# Designing a nanobody against a putative ferric-chelate reductase

The target is putative ferric-chelate reductase 1 from Folsomia candida.

Target sequence: MRNRVVCLLIIVMNSGNRVHFADSFSVSVPATRSVCKSMKPGHDQYKPQASSSSPGNVTTDITQVRGGETVDVTIYARNGEKFKGFYIQARDEKGAPIGTFNENTYVKTHSCGGIKSNAAHHVNSEDKTKVQVSWTAPANYNGRVQILATIVQRFNTYWTGIKANAISVVG

Starting nanobody, numbered sequentially along the chain: QVQLQESGGGLVQPGGSLRLSCAASGTDASVYNSGWYRQAPGKERELVASINAFGFTRYAESVEGRFTISRDNVKNTLYLQMNSLKPEDTAMYYCRDYDSGSWGQGTQVTVSS

A model of the two together, with the target as the first chain:
């Protein structure tokens, strides 16, 4: 049951003696050139954490697919870890985002370079341990695709360049 | 070329609420990576709250739990919901767009009995 107080003000508290409210607000991540290129949450204020310290990884269910077929992508936290945000692209061998992510309850998309739904991101900043989203390979594409993810724990703490095994797209 | 206009300030009693707005206009104006600052007489301007492109927020310790930053990307408007206001929240409040470096002209908030 949602708290009636949430309708008048938003209070999100995670620990200590604070009152905790959980709200389902849709996050709008803009498809700016900077976000689409860098996959970073902000302009130069904070550098990403070292990749070796990532609290999670990204994987896929399969690594070979035909054009127009779908791959399940999973972002997950290491045991005992959590993350609050994520941003995913599938990039071709030239680094361009390709294919289409499908929105679901936990995932929204936006369109980098005006190309429909080629990046996926969180819908809220609630703690997460696992998020799944499907990706559809471009039709008639032949080549390798790299799933890249950014994972966010808080405003100034994030990891970029998290990679799944490459996907071979055949025909 | 980004122009920022704050509004919503005023006089309020302790424990009251105000909602500040910051409308961005101009070429490629946005509030995606932006924040609220405040300056009381005789003090330095200090960060109150900020929000980044992924929608993550941070707050000054003195306002955490009482203030909420938000934005409406369609209206290019940044908001600050201020609840449980205290006399020490009295200040001129400014919005800033981090991408352009622009500041608004400010809106006065006065909290007194």
């Amino acid at each position: 049951m949602r708290n009636r107080v949430v309708c008048l003000l938003i209070i999100v508290m995670n620990s200590g003696n604070r009152v905790h409210f959980a709200d389902s607000f849709s996050v709008s991540v803009p498809a700016t050139r900077s976000v689409c290129k860098s996959m970073k949450p902000g302009h130069d204020q904070y550098k990403p954490q070292a990749s070796s310290s990532s609290p999670g990884n990204v994987t896929t269910d399969i690594t070979q697919v035909r054009g127009g077929e779908t791959v399940d992508v999973t972002i997950y936290a290491r045991n005992g870890e959590k993350f609050k945000g994520f941003y995913i692209q599938a990039r071709d061998e030239k680094g361009a985002p390709i294919g289409t992510f499908n929105e679901n309850t936990y995932v929204k998309t936006h369109s980098c370079g005006g190309i429909k739904s080629n990046a996926a991101h969180h819908v809220n900043s609630e703690d997460k341990t696992k998020v799944q989203v499907s990706w559809t390979a471009p039709a008639n594409y032949n080549g390798r695709v790299q799933i890249l993810a950014t994972i966010v724990q808080r405003f100034n703490t994030y990891w970029t360049g998290i990679k799944a095994n490459a996907i071979s797209v055949v025909g | 070329q980004v122009q920022l206009q704050e509004s919503g300030g005023g006089l309020v009693q302790p424990g009251g609420s105000l909602r500040l707005s910051c409308a961005a206009s101009g070429t490629d104006a946005s509030v995606y990576n932006s924040g609220w600052y405040r300056q009381a007489p005789g003090k330095e301007r200090e960060l109150v709250a900020s929000i980044n492109a992924f929608g993550f927020t941070r707050y000054a310790e003195s306002v955490e739990g009482r203030f909420t930053i938000s934005r409406d990307n369609v209206k290019n408007t940044l908001y600050l919901q201020m609840n449980s206001l205290k006399p020490e929240d009295t200040a001129m409040y400014y919005c800033r767009d981090y991408d352009s470096g622009s500041w608004g002209q400010g809106t006065q908030v006065t909290v007194s009995s």

All structures and binding outcomes here are computed predictions, so experiments could tell a different story.

## The aromatic residues of CDR2 and CDR3

The first design makes the replacement F56W in the nanobody's CDR2, and it ranks lower than the starting sequence, which remains our template, the best design so far. F56 has no steady contact, whereas W56 lies against target K84, G85, H122, S125, V152, R154 and F155. The nanobody shifts, bringing its A53 onto target P41. These added contacts do not explain the drop, though the bulky indole may force a less favorable fit.

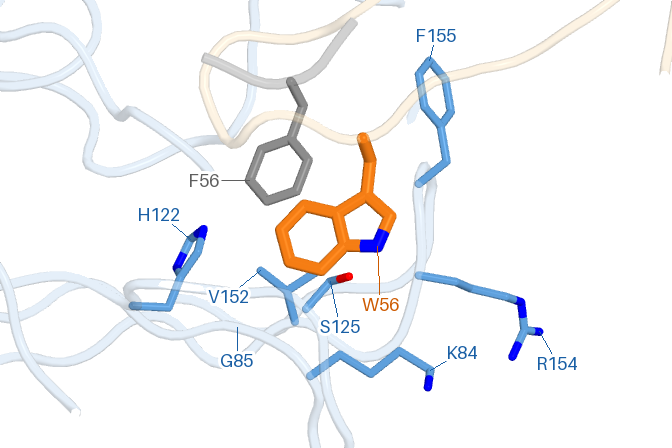
F56W beside target K84, H122, V152 and F155, with the old side chain in gray, the new one in orange and target residues in blue. Dashes in these pictures mark polar contacts in a single prediction; the text follows the consensus of the predictions, so the two can differ.

With F56N, the design comes out far behind in the prediction, and the nanobody no longer has a reliable position on the target. Although F56 has no steady partner in the template, its hydrophobic surface may help docking in a way that a small polar amide cannot.

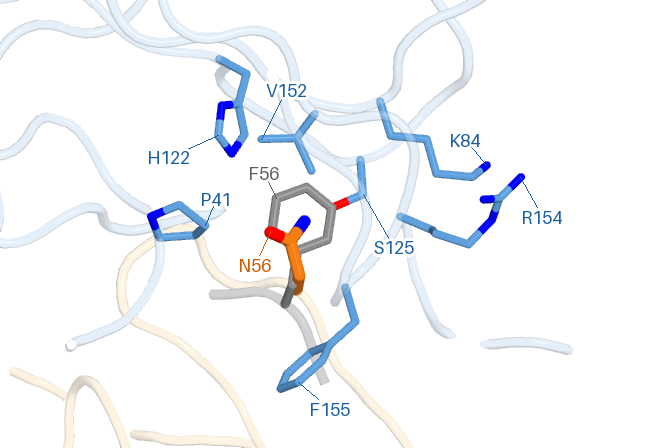
F56N with target P41, K84, H122, V152 and F155.

Two residues away, F54L is expected to be a much weaker binder. F54 supplies the template's only steady contacts, sitting among target V35, K40, P41, Y87, H122, T150 and V152. With leucine, no dependable complex emerges. Leucine is hydrophobic too, so I suspect this pocket needs the size and flat face of the ring.

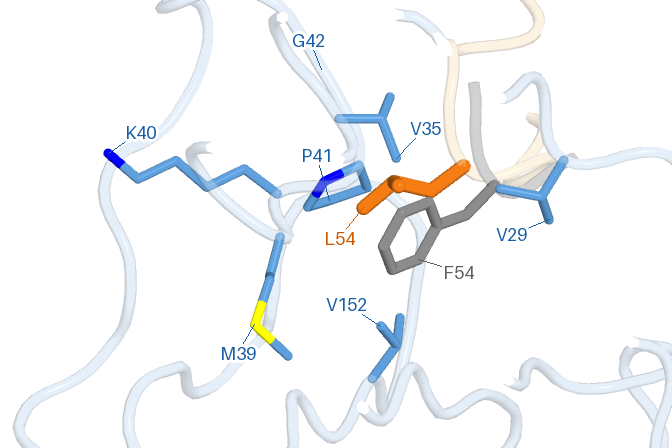
F54L laid onto the template's pose, with target V35, M39, K40, P41 and V152.

F54V also ranks far lower, and its placement is equally uncertain. Valine is shorter still and branches next to the backbone, so it probably cannot fill the space that the ring occupies between target P41, H122 and V152.

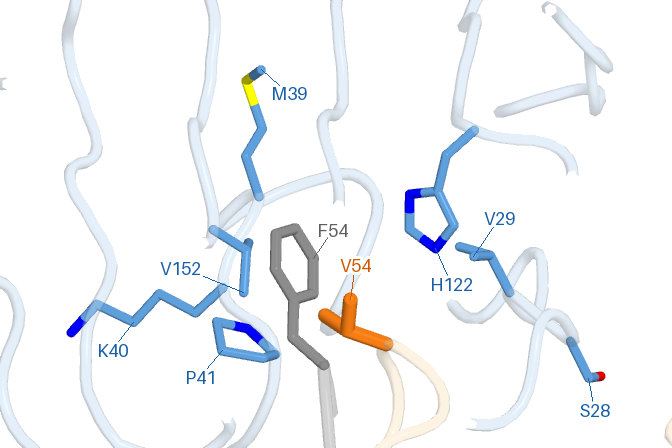
F54V among target M39, K40, P41, H122 and V152.

Over in CDR3, Y98F comes out about level with the template and is not kept. Y98 has no steady contact, and F98 only grazes target Q45. The pose moves and binder S50 meets target F155, but removing the hydroxyl seems to matter little.

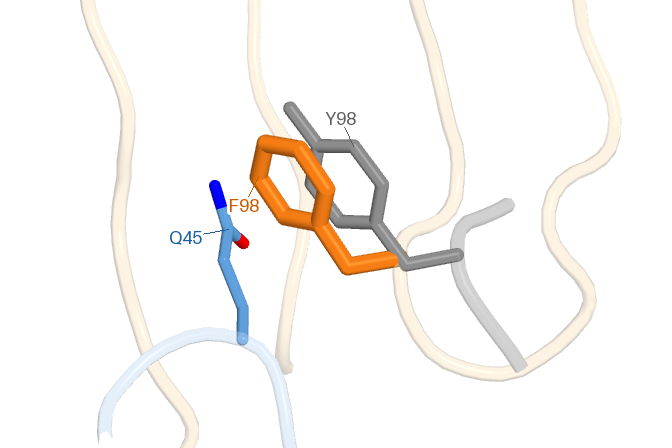
Y98F and target Q45.

Combining F54M with F56E is predicted to destabilize the complex severely, leaving no well-defined binding mode. Methionine swaps the rigid ring in the pocket for a flexible chain, while glutamate puts a charge in place of a hydrophobic group. Either could be responsible.

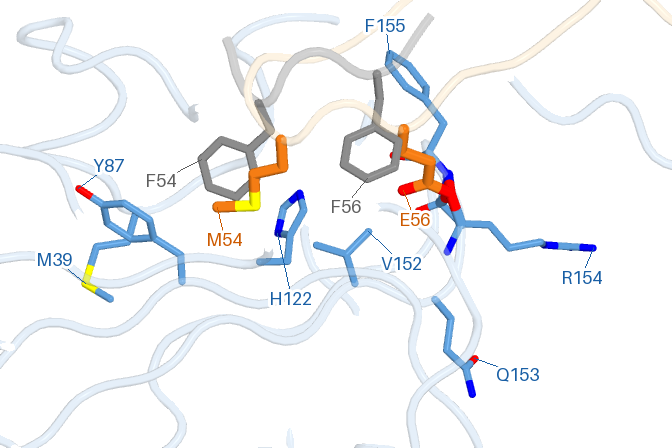
F54M and F56E with target M39, Y87, H122, V152, R154 and F155.

The pair F56S and Y98I falls far behind in the prediction. Neither original residue has a steady contact, yet the nanobody now fails to settle on the target. A small polar residue at 56 recalls F56N, though the isoleucine may share the blame.

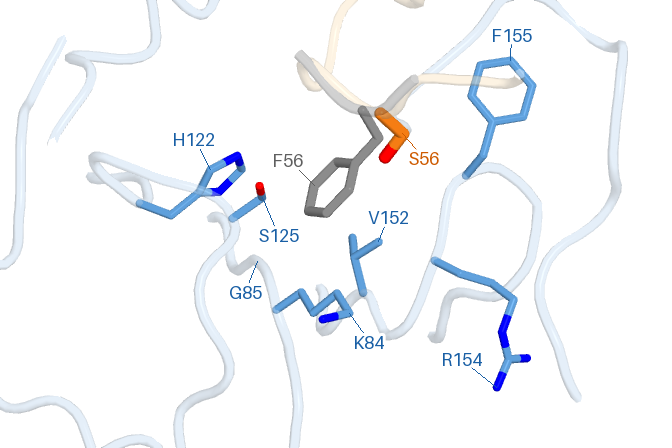
F56S laid onto the template's pose, with target K84, H122, S125, V152 and F155.

F56H, on its own, is expected to be a far weaker binder, again without a trustworthy pose. Histidine keeps a flat aromatic ring but is much more polar than phenylalanine. Taken with the asparagine result, this suggests that hydrophobicity matters more than aromaticity at 56.

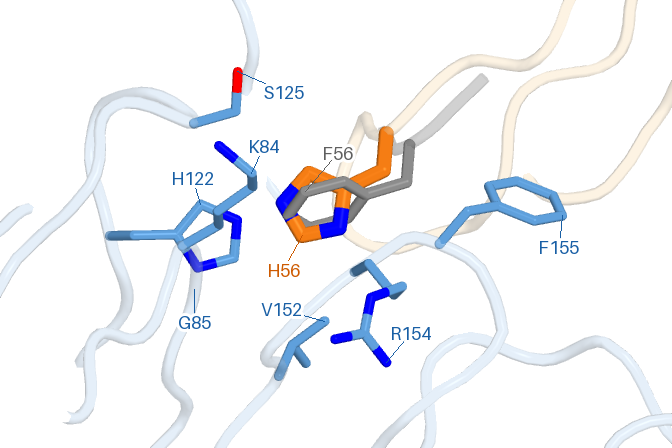
F56H near target K84, H122, S125, V152 and F155.

Next, N52W together with F54I ranks far lower. N52 has no steady contact in the template, and the new complex is too uncertain to assign partners to either replacement. Losing the F54 ring from its pocket could be enough, judging by leucine and valine, so we learn little about tryptophan at 52.

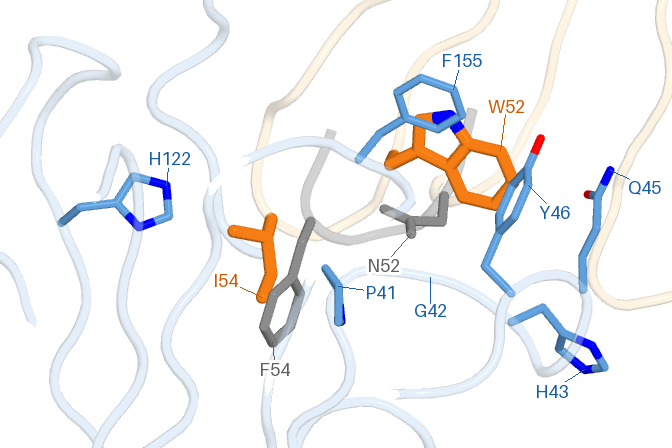
N52W and F54I with target P41, H43, Y46, H122 and F155.

## CDR1 and CDR3 on the flanks

Y32D in CDR1 and Y98R in CDR3 together come out ahead in the prediction, and this design becomes the template. Neither tyrosine has a steady partner. Now binder D32 rests on target P30 and T32 and hydrogen bonds to the threonine, while binder R98 forms a salt bridge with target D44.

The pose shifts as well: binder N33 meets target G42 and hydrogen bonds to target D44, and binder A53 settles on target P41. Complementary polar contacts on the flanks plausibly steady a nanobody that had relied on one ring, but the credit cannot be divided between the two replacements.

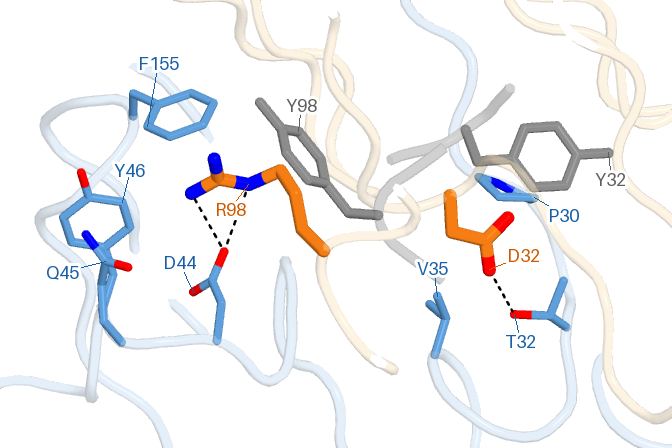
Y32D and Y98R with target P30, T32, D44 and F155.

## Along CDR2 from position 55 to 58

On this template, F56L is predicted to stabilize the complex, and it is carried forward. In the current pose, F56 lies against target K84, G85, H122, S125, V152 and F155. Leucine keeps all of these except G85 and H122. The nanobody shifts, placing its S50 on target F155 and its D99 near the like charge of target D44.

My reading is that leucine preserves the hydrophobic contact while letting the loop seat more comfortably. That fits the results with bulky tryptophan and the polar residues, although those come from the starting template.

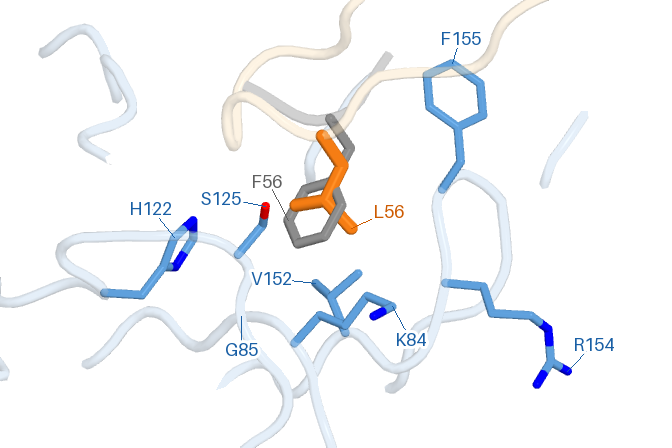
F56L with target K84, G85, H122, S125, V152 and F155.

Next door, G55D ranks far lower. The glycine only brushes target V27 and S28, whereas aspartate presses on V27 and hydrogen bonds to the S28 backbone. Binder L56 loses target K84, and binder D99 moves away from target D44. Stripping water from a carboxylate beside a valine probably costs more than the new bond and the eased repulsion repay.

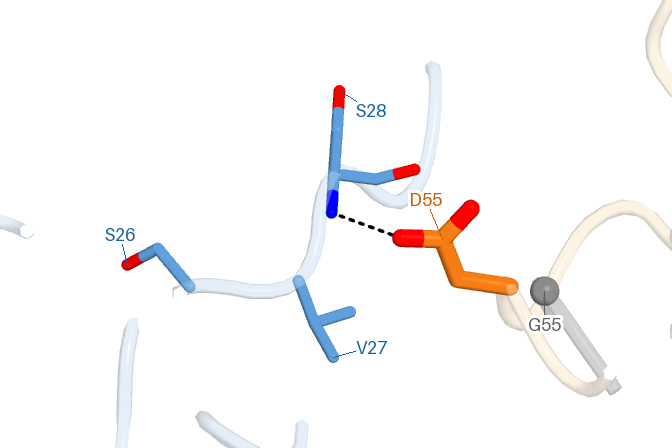
G55D beside target S26, V27 and S28.

G55V leaves the ranking essentially unchanged, so glycine stays. Valine lies against target V27, and binder A53, F54 and R58 gain contacts with target P30, V29 and Y46, respectively. In exchange, framework residues R71 and N73 of the nanobody lose their hydrogen bonds to target S28, and binder D32 no longer nestles against target T32. There seems to be room for a nonpolar side chain, with gains and losses roughly cancelling.

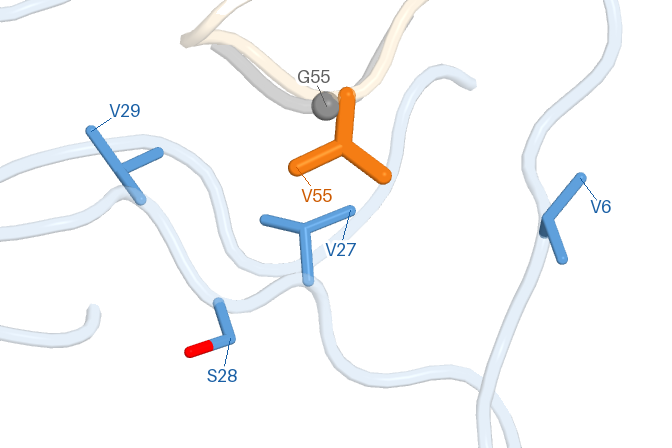
G55V beside target V27, S28 and V29.

Further along, R58W is expected to bind about as well as the template and is not adopted. Tryptophan leans on target F155 just as arginine does, while binder D32 loses its hold on target T32 and binder R98 comes off F155. The large ring finds no new partner, which may be why it brings no benefit.

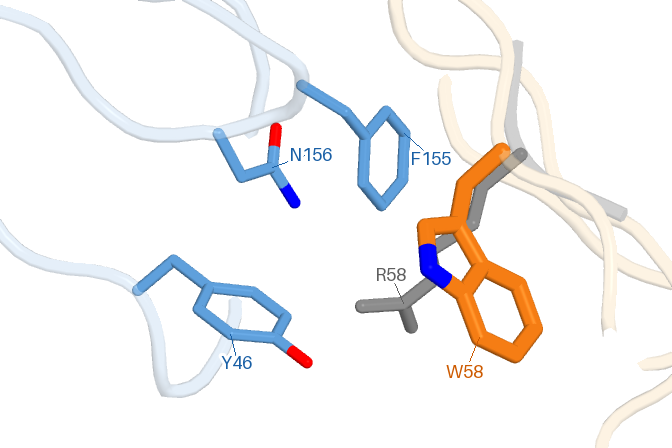
R58W with target Y46, F155 and N156.

Pairing the CDR1 reversion D32Y with R58D comes out even in the prediction, and the template stands. Tyrosine still touches target P30 and T32, without the hydrogen bond, and D58 still meets target F155. Binder F54 gains target V29, binder N73 loses target P30, and binder D99 leaves the vicinity of target D44. This hints that aspartate at 32 is dispensable, although the replacements could be offsetting each other.

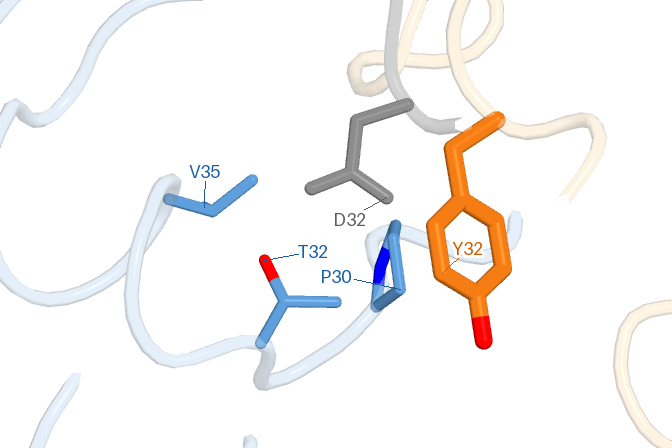
D32Y with target P30, T32 and V35.

R58N is expected to be a stronger binder and becomes the new template. Asparagine contacts target F155, as arginine does, and nothing else is gained or lost. The contacts do not explain this improvement.

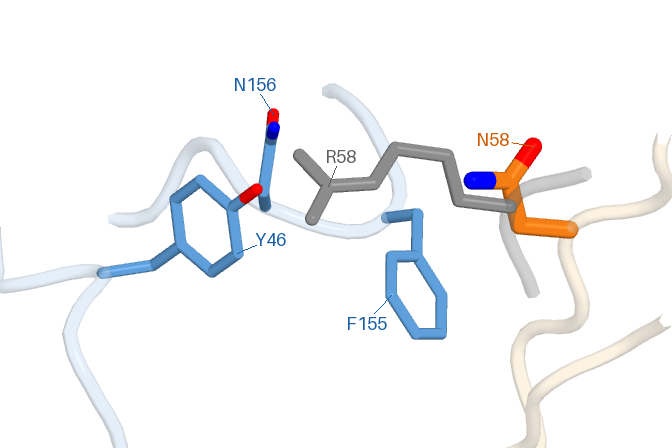
R58N with target Y46, F155 and N156.

## The target's loops around D44 and V27

The replacements N33E and R98L together are predicted to destabilize the complex greatly. In the template, both binder residues engage target D44, N33 through a hydrogen bond and R98 through the salt bridge. E33 stays on target G42 but bonds to target H43 instead, while L98 has no steady partner, giving up target F155 too. Binder D99 gains a hydrogen bond to H43, but binder D32 loses target T32 and binder F54 loses target M39.

The likely trouble is that target D44 loses both partners while another acid arrives nearby, though neither replacement is tested alone.

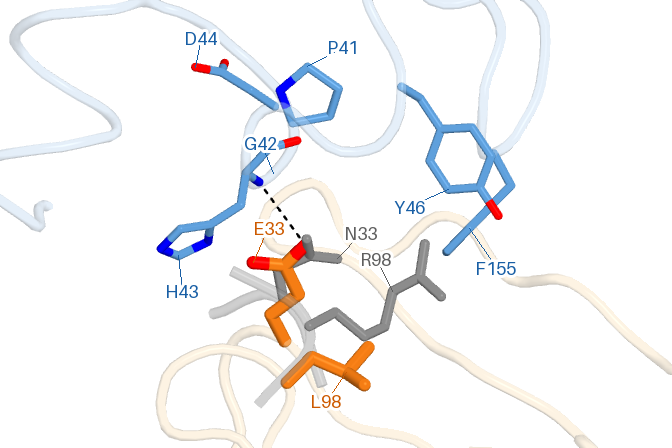
N33E and R98L with target G42, H43, D44 and F155.

Back in CDR2, G55N comes out behind in the prediction. Asparagine rests on target V27, which glycine only grazes, and binder L56 again loses target K84, as it does with aspartate. Since valine is tolerated, asparagine costs something and aspartate costs much more, polarity looks like the problem at 55.

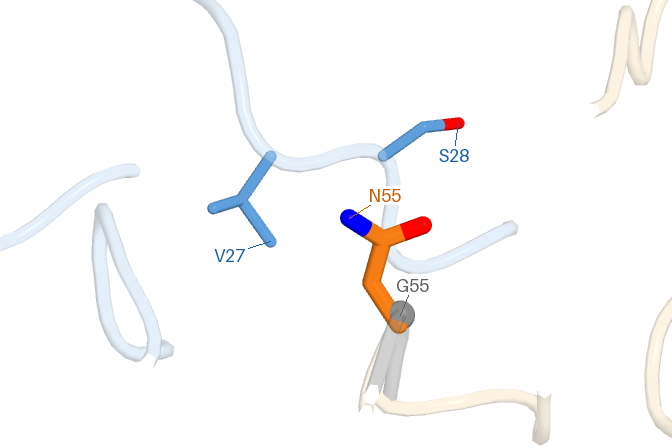
G55N beside target V27 and S28.

## The interface as a whole

The best design overall carries Y32D, F56L, R58N and Y98R. It ranks far higher than the starting nanobody, and its predicted interface is well defined.

Final sequence: QVQLQESGGGLVQPGGSLRLSCAASGTDASVDNSGWYRQAPGKERELVASINAFGLTNYAESVEGRFTISRDNVKNTLYLQMNSLKPEDTAMYYCRDRDSGSWGQGTQVTVSS

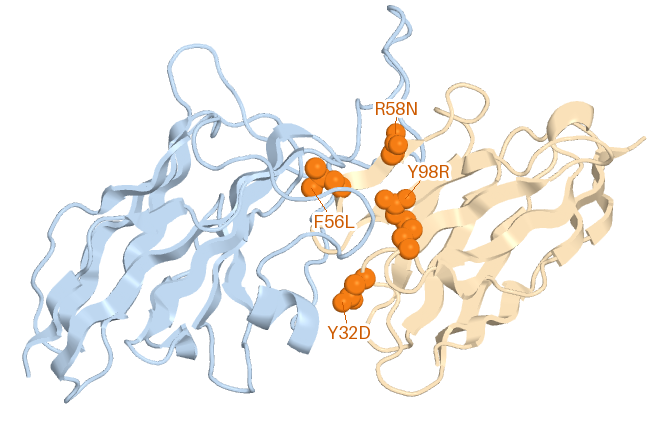
The whole final complex, with the target in pale blue, the nanobody in pale orange and the side chains that differ from the start as orange spheres.

The predictions favor a binder built around F54, whose ring sits among target M39, K40, P41, Y87, H122, T150 and V152 while its backbone hydrogen bonds to H122. Beside it, they favor a medium-sized hydrophobic residue at 56, with leucine the best tried. Target F155 is a second focus, surrounded by binder S50, N52, L56, N58 and R98. Position 58 accepts varied side chains, and asparagine is preferred for reasons that remain unclear.

On the flank, the predictions favor partners for target D44: a neutral hydrogen bond donor at binder position 33 and a positive side chain at 98. Binder D32 suits target P30 and T32, though the evidence that it is needed is weaker. The things to avoid are aliphatic substitutes for F54, polar or oversized residues at 56, polar and especially acidic residues at 55, and removing both partners of target D44.